Designing a minibinder against MraZ

The target was the transcriptional regulator MraZ from Acetobacteraceae.

Target sequence: MSGFAGTVGGTFDAKKGRISVPAAFRATLVRMGAEEIVLRASRHAPCIEVWPEPAYTAEVQRRVEGLSQLSAEYQTIMRKLVSRIHTLRPDAEGRIVMPKELAEKAGLDGDIQFSGLGAFFQIWSAARLAEEEARLEAEDEGGDV

Starting binder sequence: QEFPQESQDLFIENFFKAMREFNRQAREASGDEDANGTYYFTQSEEGKQAFLQFLQRAFEEKGRSAEEALELYLIVFSS

Here is the predicted structure of the unmutated complex.
């Protein structure tokens, strides 16, 4: 039993604001018991994170475990992870209507890529992912022995 | 003013239960895919109040108080 893995291409229908979750990722959502998915903008990259709701609930609980609710760290985590998310259910064919705010922030306008990261996956503009991969590859080459 | 871990877990669980219910209601009201059900909780005072009421009922069902639920809600949604 594995999580989300691999990189798969897709298309963002800008007129309807829609994308189709790839079949392999839909199967993974079913295996993970996801009736709803959580969408949020990544804090670290210009992409959208997509989580099965049960996995996201567990991740929030993990991040605040042992923190005092009076601490700034707890309040920051909760505001970023609980109050700034979208939830929705893909339709029977695995299509979702991407919230306009997220589509704009991620720069979705046509070709997109889905990138699996185990417990969740990312949705990228294809152009932005290519730029990110080129940046990472340049770092690997600069680190030769 | 500190709350036990159980109350924090209850808050998180009931936040996501409320979002599922709100999404279901939005889908029923629209009748199709336009009920994307995107939860606009943080962008609507009506949504925030509905969530608070849901949370308070869930806390009372577990033997906690509505005041405790309100205090946790304010920690998350005050600036």
């Amino acid at each position: 039993m594995s999580g989300f893995a691999g990189t798969v291409g897709g298309t963002f229908d800008a007129k309807k604001g829609r994308i189709s979750v790839p079949a392999a990722f839909r199967a993974t959502l079913v295996r993970m018991g996801a009736e709803e998915i959580v969408l949020r903008a990544s804090r670290h990259a210009p992409c959208i994170e997509v989580w099965p709701e049960p996995a996201y609930t567990a991740e929030v609980q993990r991040r605040v475990e042992g923190l005092s609710q009076l601490s700034a760290e707890y309040q920051t985590i909760m505001r970023k992870l609980v109050s700034r998310i979208h939830t929705l259910r893909p339709d029977a064919e695995g299509r979702i209507v991407m919230p306009k705010e997220l589509a704009e922030k991620a720069g979705l306008d046509g070709d997109i890529q889905f990138s699996g990261l185990g417990a969740f996956f990312q949705i990228w503009s294809a152009a932005r992912l290519a730029e990110e991969e080129a940046r990472l590859e340049a770092e690997d080459e600069g680190g030769d022995v | 003013q500190e709350f036990p871990q159980e109350s924090q877990d209850l808050f998180i669980e009931n936040f996501f239960k409320a979002m599922r219910e709100f999404n279901r209601q939005a889908r029923e009201a629209s009748g199709d895919e336009d009920a994307n059900g995107t939860y606009y909780f943080t962008q609507s005072e009506e949504g925030k109040q509905a969530f608070l009421q849901f949370l308070q009922r869930a806390f009372e069902e577990k033997g906690r108080s509505a005041e405790e639920a309100l205090e946790l809600y304010l920690i998350v949604f005050s600036s």

Every structure described here, and every gain, loss or lack of change in binding, was computed rather than measured.

Step 1. The substitution D34L replaced a binder loop aspartate that had no consistent contact with MraZ. The variant was predicted to bind better and became the parent sequence, the basis for further changes. Leu34 lay against the target's Arg18, Asp91, Arg95 and Val97. Leucine probably suited this patch because valine and the carbon stems of the arginines offer a greasy surface, despite the surrounding charges.

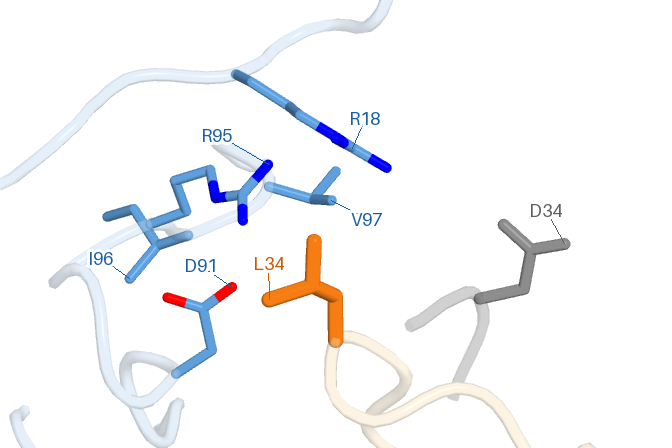
D34L beside target Arg18, Asp91, Arg95 and Val97, with the old binder laid onto the new pose, the old side chain gray, the new one orange and target residues blue. In every panel, a dashed line is a polar contact in that particular model; some don't hold up in repeat predictions, and the text doesn't count them.

Step 2. N23H/N36S changed the binder's Asn23, which hydrogen-bonded from helix 1 to target Glu36 and Thr87, and its loop residue Asn36, which rested on target Leu88. The pair scored below the parent sequence. His23 still bonded to both partners but lost the bond to the Thr87 backbone, while Ser36 only grazed the target. Either loss could have mattered.

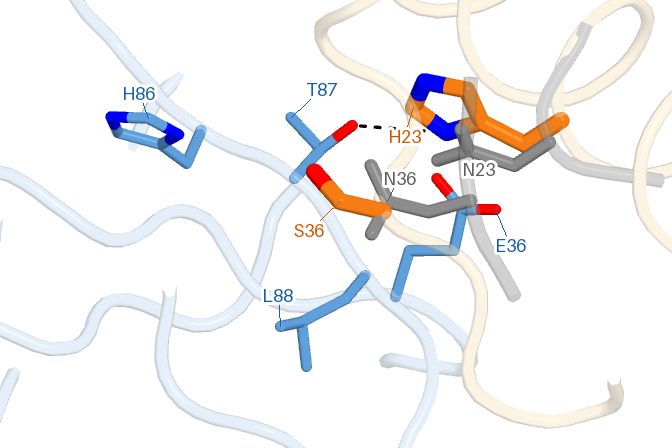
N23H/N36S with target Glu36, His86, Thr87 and Leu88.

Step 3. N23E put an acid in place of the neutral amide that bonded to target Glu36 and Thr87. By the model, this variant was far less likely to bind, and it had no reliable placement on MraZ. Glutamate's side chain cannot donate hydrogen bonds as asparagine's does, and its charge was probably repelled by Glu36.

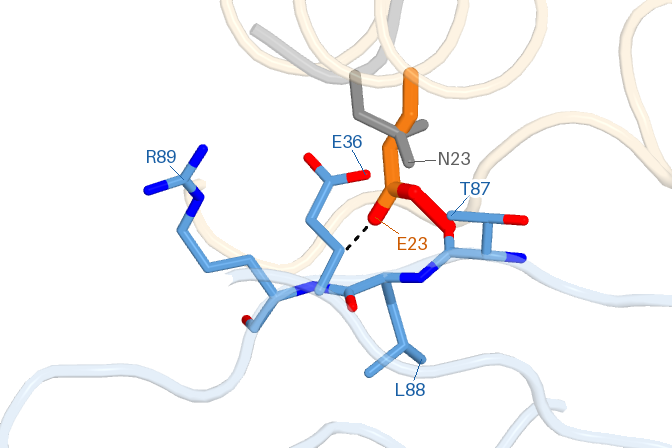
N23E with target Glu36, Thr87, Leu88 and Arg89.

Step 4. D9T/I12S altered helix 1, where Asp9 brushed target Gln61 and Ile12 nestled among target Val60, Gln61 and Met78. The modelled interaction got much weaker, with no trustworthy bound structure. Putting a small, polar serine against a largely hydrophobic patch was the likelier cause, though neither substitution was tested alone.

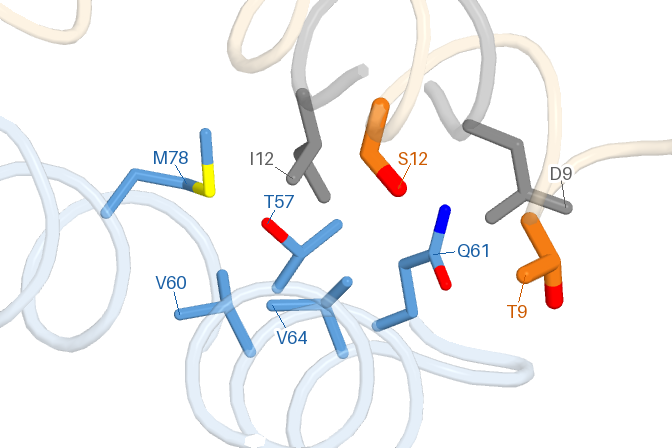
D9T/I12S laid onto the earlier design's pose, near target Thr57, Val60, Gln61, Val64 and Met78.

Step 5. Y39Q/V76T replaced Tyr39 in helix 2, which touched target His86, and Val76 in helix 4, which sat against target Met78, Val82 and Ser83. The combination was predicted to strengthen binding, and both substitutions joined the parent sequence. Gln39 had no stable partner in this model, and Thr76, similar in shape to valine, kept the same neighbours. The contacts did not explain the gain.

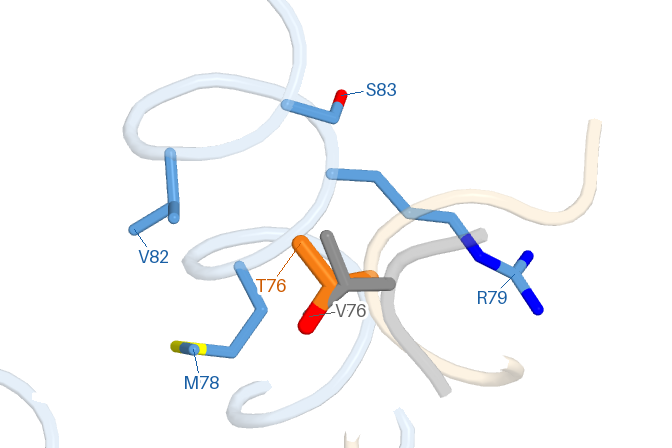
V76T with target Met78, Arg79, Val82 and Ser83.

Step 6. Q1M changed the binder's first residue, whose backbone hydrogen-bonded to target Gln69. It scored far below the parent sequence, and the model could not place it with confidence. Methionine has the same backbone groups as glutamine, so that contact offered no clear reason for the drop.

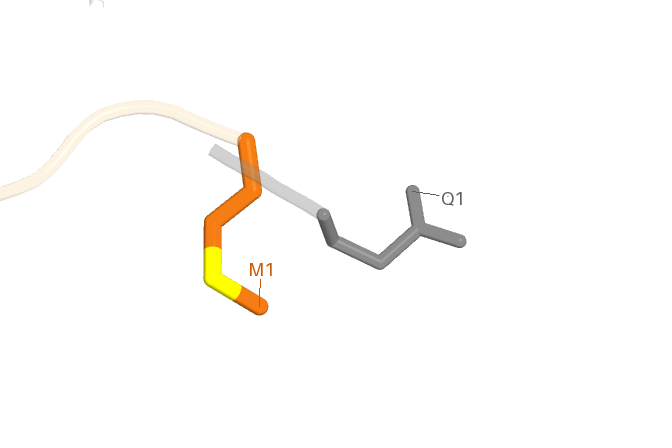
Q1M laid onto the earlier design's pose, with no target residue close enough to draw.

Step 7. T38Q lengthened a helix 2 side chain that leaned on target His86. The variant was predicted to bind much worse. Gln38 gained a hydrogen bond to the backbone of target Ile85, but the binder's Gln1 and Phe3 lost their backbone bonds to target Gln69. The longer side chain may have shifted the whole binder, making a local bond at the expense of distant ones.

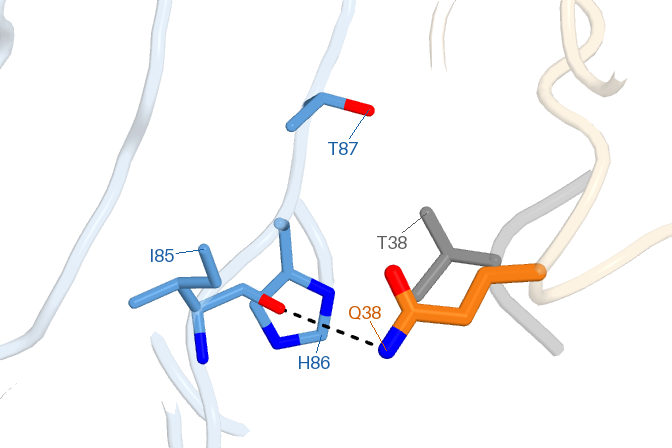
T38Q with target Ile85, His86 and Thr87.

Step 8. L34F/L72R exchanged two binder leucines: Leu34, on the patch around target Arg95 and Val97, and Leu72 in helix 4, against target Gln69 and Tyr74. Predicted binding weakened sharply, and no dependable complex emerged. Phenylalanine may have been too bulky for its patch, or arginine may have brought charge where a nonpolar side chain fitted better.

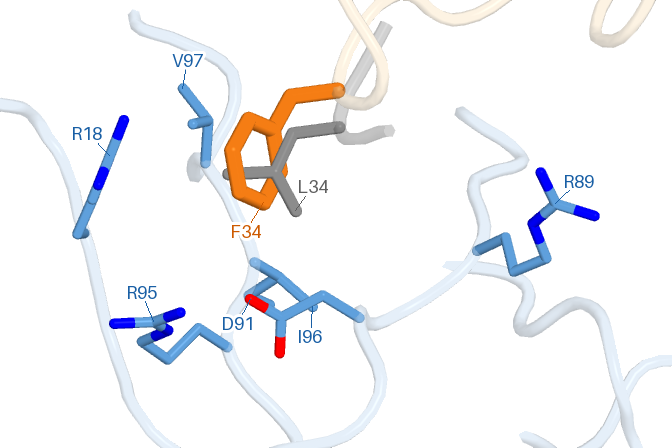
L34F with target Arg18, Arg89, Asp91, Arg95, Ile96 and Val97.

Step 9. Q5I/F15A fell in helix 1, where Gln5 touched target Glu65 and bonded to the backbone of Gly66, and Phe15 covered target Val82. The model rated the variant much less likely to bind and left its position uncertain. Isoleucine cannot make glutamine's side-chain hydrogen bond, and alanine cannot fill the space of an aromatic ring, so both could have contributed.

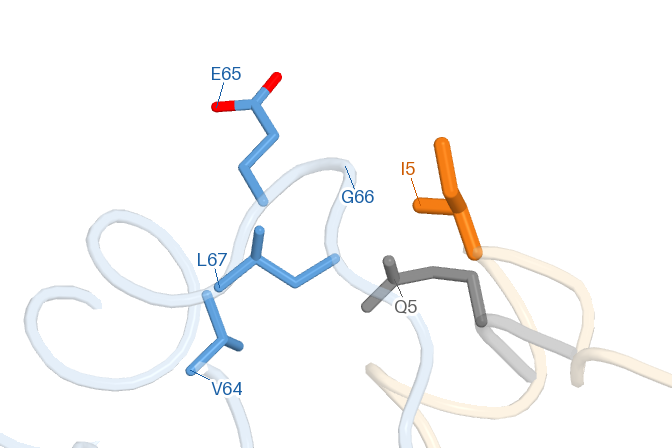
Q5I with target Val64, Glu65, Gly66 and Leu67.

Step 10. Q8R/D9N changed two neighbours in helix 1. Gln8 bonded to the backbone of target Leu67 and touched Tyr74, while Asp9 only just reached target Gln61. The modelled interaction got stronger, and this became the parent sequence. Arg8 kept glutamine's contacts and added target Gln69, and Asn9 settled against Gln61, bonding to it through its own backbone. Farther along, the binder's Phe15 and Phe16 both reached target Leu81, and Phe16 also met target Val38. The helix seemed to sit more snugly, though the credit could not be divided between the substitutions.

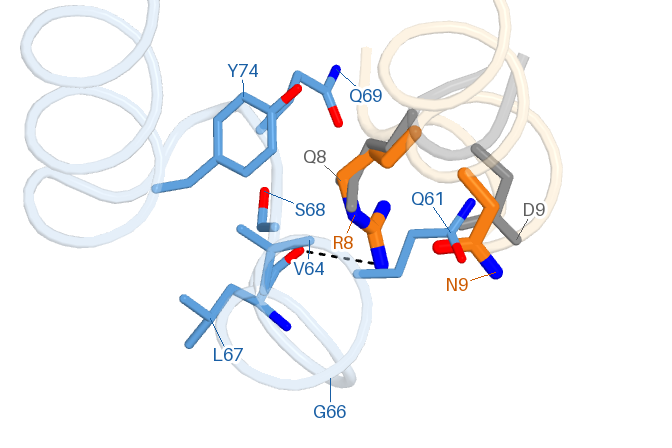
Q8R/D9N with target residues including Gln61, Leu67, Gln69 and Tyr74.

Step 11. Q1M/Q43H combined a change at Gln1, whose backbone bonded to target Gln69, with one at Gln43, a helix 2 residue without a regular partner. The result scored about level with the parent sequence and was not kept. Met1 preserved the backbone bond, and His43 touched target Ser83. Set beside step 6, this suggested that the cost of Met1 depended on the rest of the sequence.

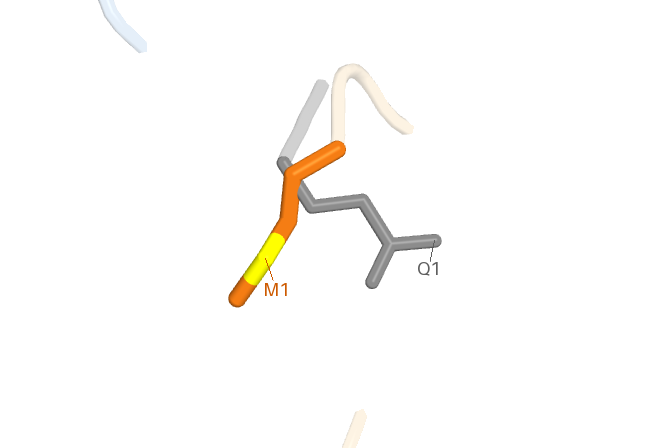
Q1M, with no target residue near enough to be shown.

Step 12. N36S, on its own, shortened a loop residue in light contact with target Thr87 and Leu88. It was predicted to weaken binding. Ser36 made a hydrogen bond to the Thr87 backbone, but the binder's Phe15 and Phe16 came away from target Leu81, and Gln39 lost a contact it had made in the parent with target His86. The loop may have influenced how the helices were seated, and this substitution might also have contributed to the decline in step 2.

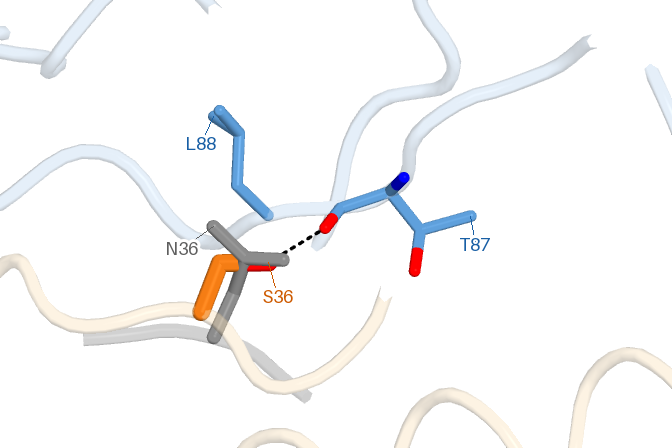
N36S with target Thr87 and Leu88.

Step 13. Q43H alone revisited the helix 2 glutamine that had no lasting contact with MraZ. Predicted binding was essentially unchanged, and the parent sequence stayed. His43 found no consistent partner either, as would be expected of a position at the margin of the interface.

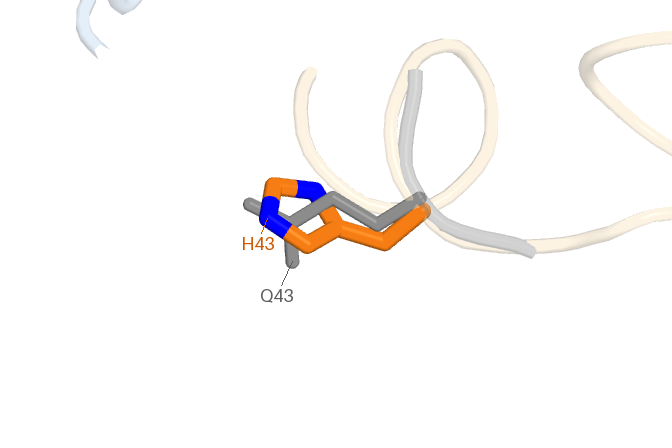
Q43H, with no target residue within drawing distance.

Step 14. N36S/S78G changed Asn36, at the edge of target Thr87 and Leu88, and Ser78 in the binder's tail, which hydrogen-bonded to target Arg79. The variant scored far below the parent sequence. Ser36 made only glancing contacts, and Gly78 gave up the Arg79 bond and merely skimmed target Arg84. Binder Phe15 and Phe16 again left target Leu81. Since the drop exceeded that of N36S alone, glycine probably added a cost, through the missing bond or a floppier tail.

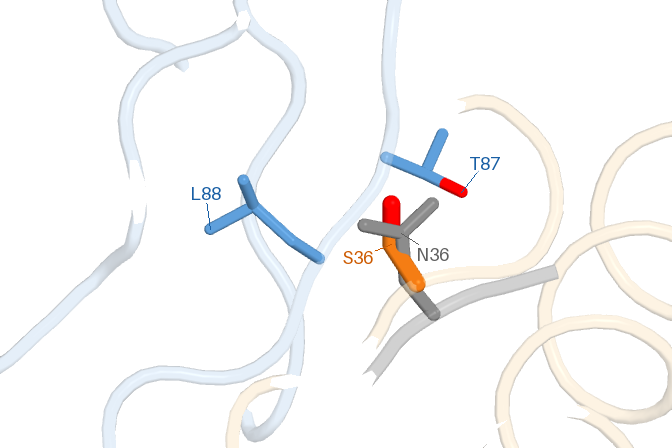
N36S beside target Thr87 and Leu88.

Step 15. G37L added a side chain to the loop just before helix 2, where Gly37 made no persistent contact with MraZ. The modelled interaction became far weaker. Leu37 gained no partner, while binder Phe15 and Phe16 lost target Leu81 and Phe16 also lost target Thr87. Glycine allows backbone angles that are difficult for leucine, so the loop may have needed it to position the adjoining helices.

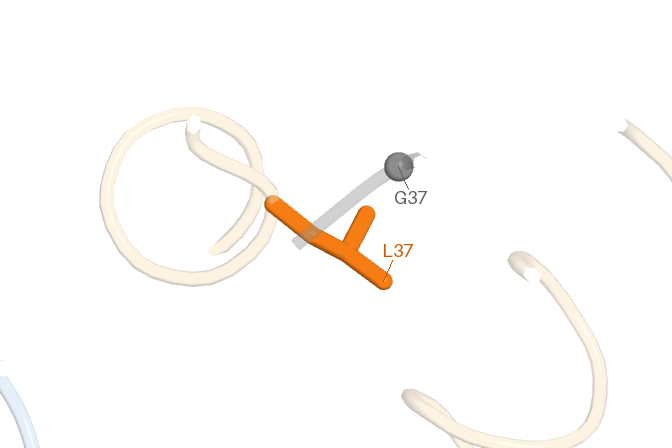
G37L, with the old binder laid onto the new pose and no target residue close enough to draw.

Step 16. F3L/S78G altered both ends of the binder. Phe3 lay against target Gln69 and bonded to it through the backbone, and Ser78 bonded to target Arg79. The pair was predicted to bind much worse. Neither new residue held a steady contact, and binder Phe11 and Ile12 lost their hold on target Met78. Releasing both ends may have let helix 1 slip.

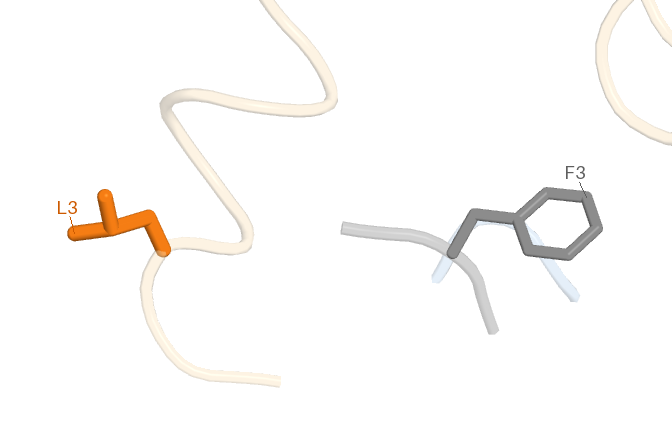
F3L, with the old binder laid onto the new pose and no target residue near enough to appear.

Step 17. Q1M/F3L replaced the two N-terminal residues whose backbones bonded to target Gln69. By the model, the variant was less likely to bind, and it was set aside. Both bonds survived and Leu3 still touched Gln69, but binder Arg8 lost its contact there, and Phe15 and Phe16 parted from target Leu81. A shift along helix 1 was a plausible cause.

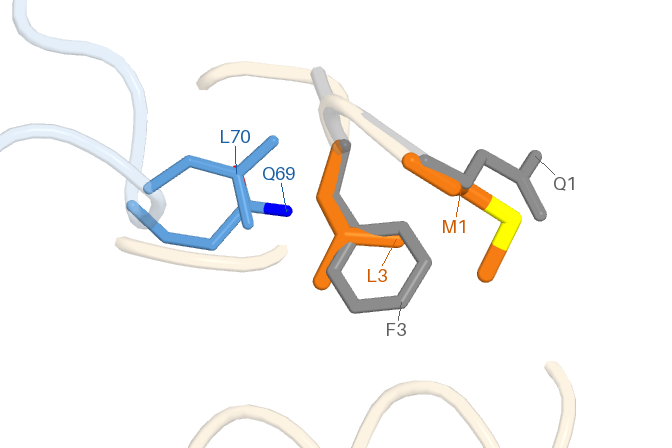
Q1M/F3L with target Gln69 and Leu70.

The best design overall came from step 10. It carried Q8R/D9N/D34L/Y39Q/V76T and was predicted to bind far better than the starting binder, with a confidently modelled interface.

Final binder sequence: QEFPQESRNLFIENFFKAMREFNRQAREASGDELANGTQYFTQSEEGKQAFLQFLQRAFEEKGRSAEEALELYLITFSS

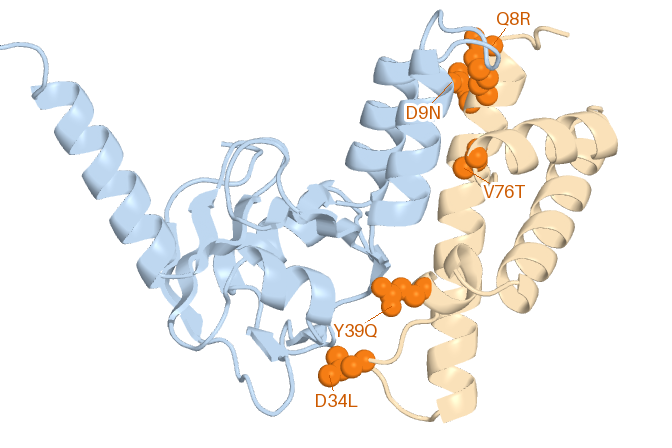
The whole final complex, with MraZ pale blue, the binder pale orange and the side chains that differ from the start as orange spheres.

The predictions favored a binder with a hydrophobic face on helix 1. Phe11 and Ile12 covered target Met78, while Phe15 and Phe16 spread over the surface around target Leu81 and Ile85. From helix 4, Ile75 met target Tyr74, and Thr76 met target Met78 and Val82. A leucine at binder position 34 extended the interface to the patch around target Val97, the only gain traced to a single substitution.

Around this core, the models favored well-matched polar groups. The binder's neutral Asn23 bonded to target Glu36 and Thr87, its Arg20 and Arg27 formed salt bridges with target Glu53 and Glu36, and its compact Thr38 bonded to Thr87. Binder Gln5 and Arg8 reached the backbone of the target loop at Gly66 and Leu67, Asn9 lay on target Gln61, and Ser78 held target Arg79.

The predictions disfavored glutamate at binder position 23, serine at 36, leucine at 37 and glutamine at 38, and methionine at 1 was risky. Shrinking Phe3, Ile12, Phe15 or Ser78 also looked costly, although each was tested only in pairs. Several lower-scoring variants gained a hydrogen bond while losing packing on target Leu81, so the models appeared to value a well-seated helix 1 above an extra local contact.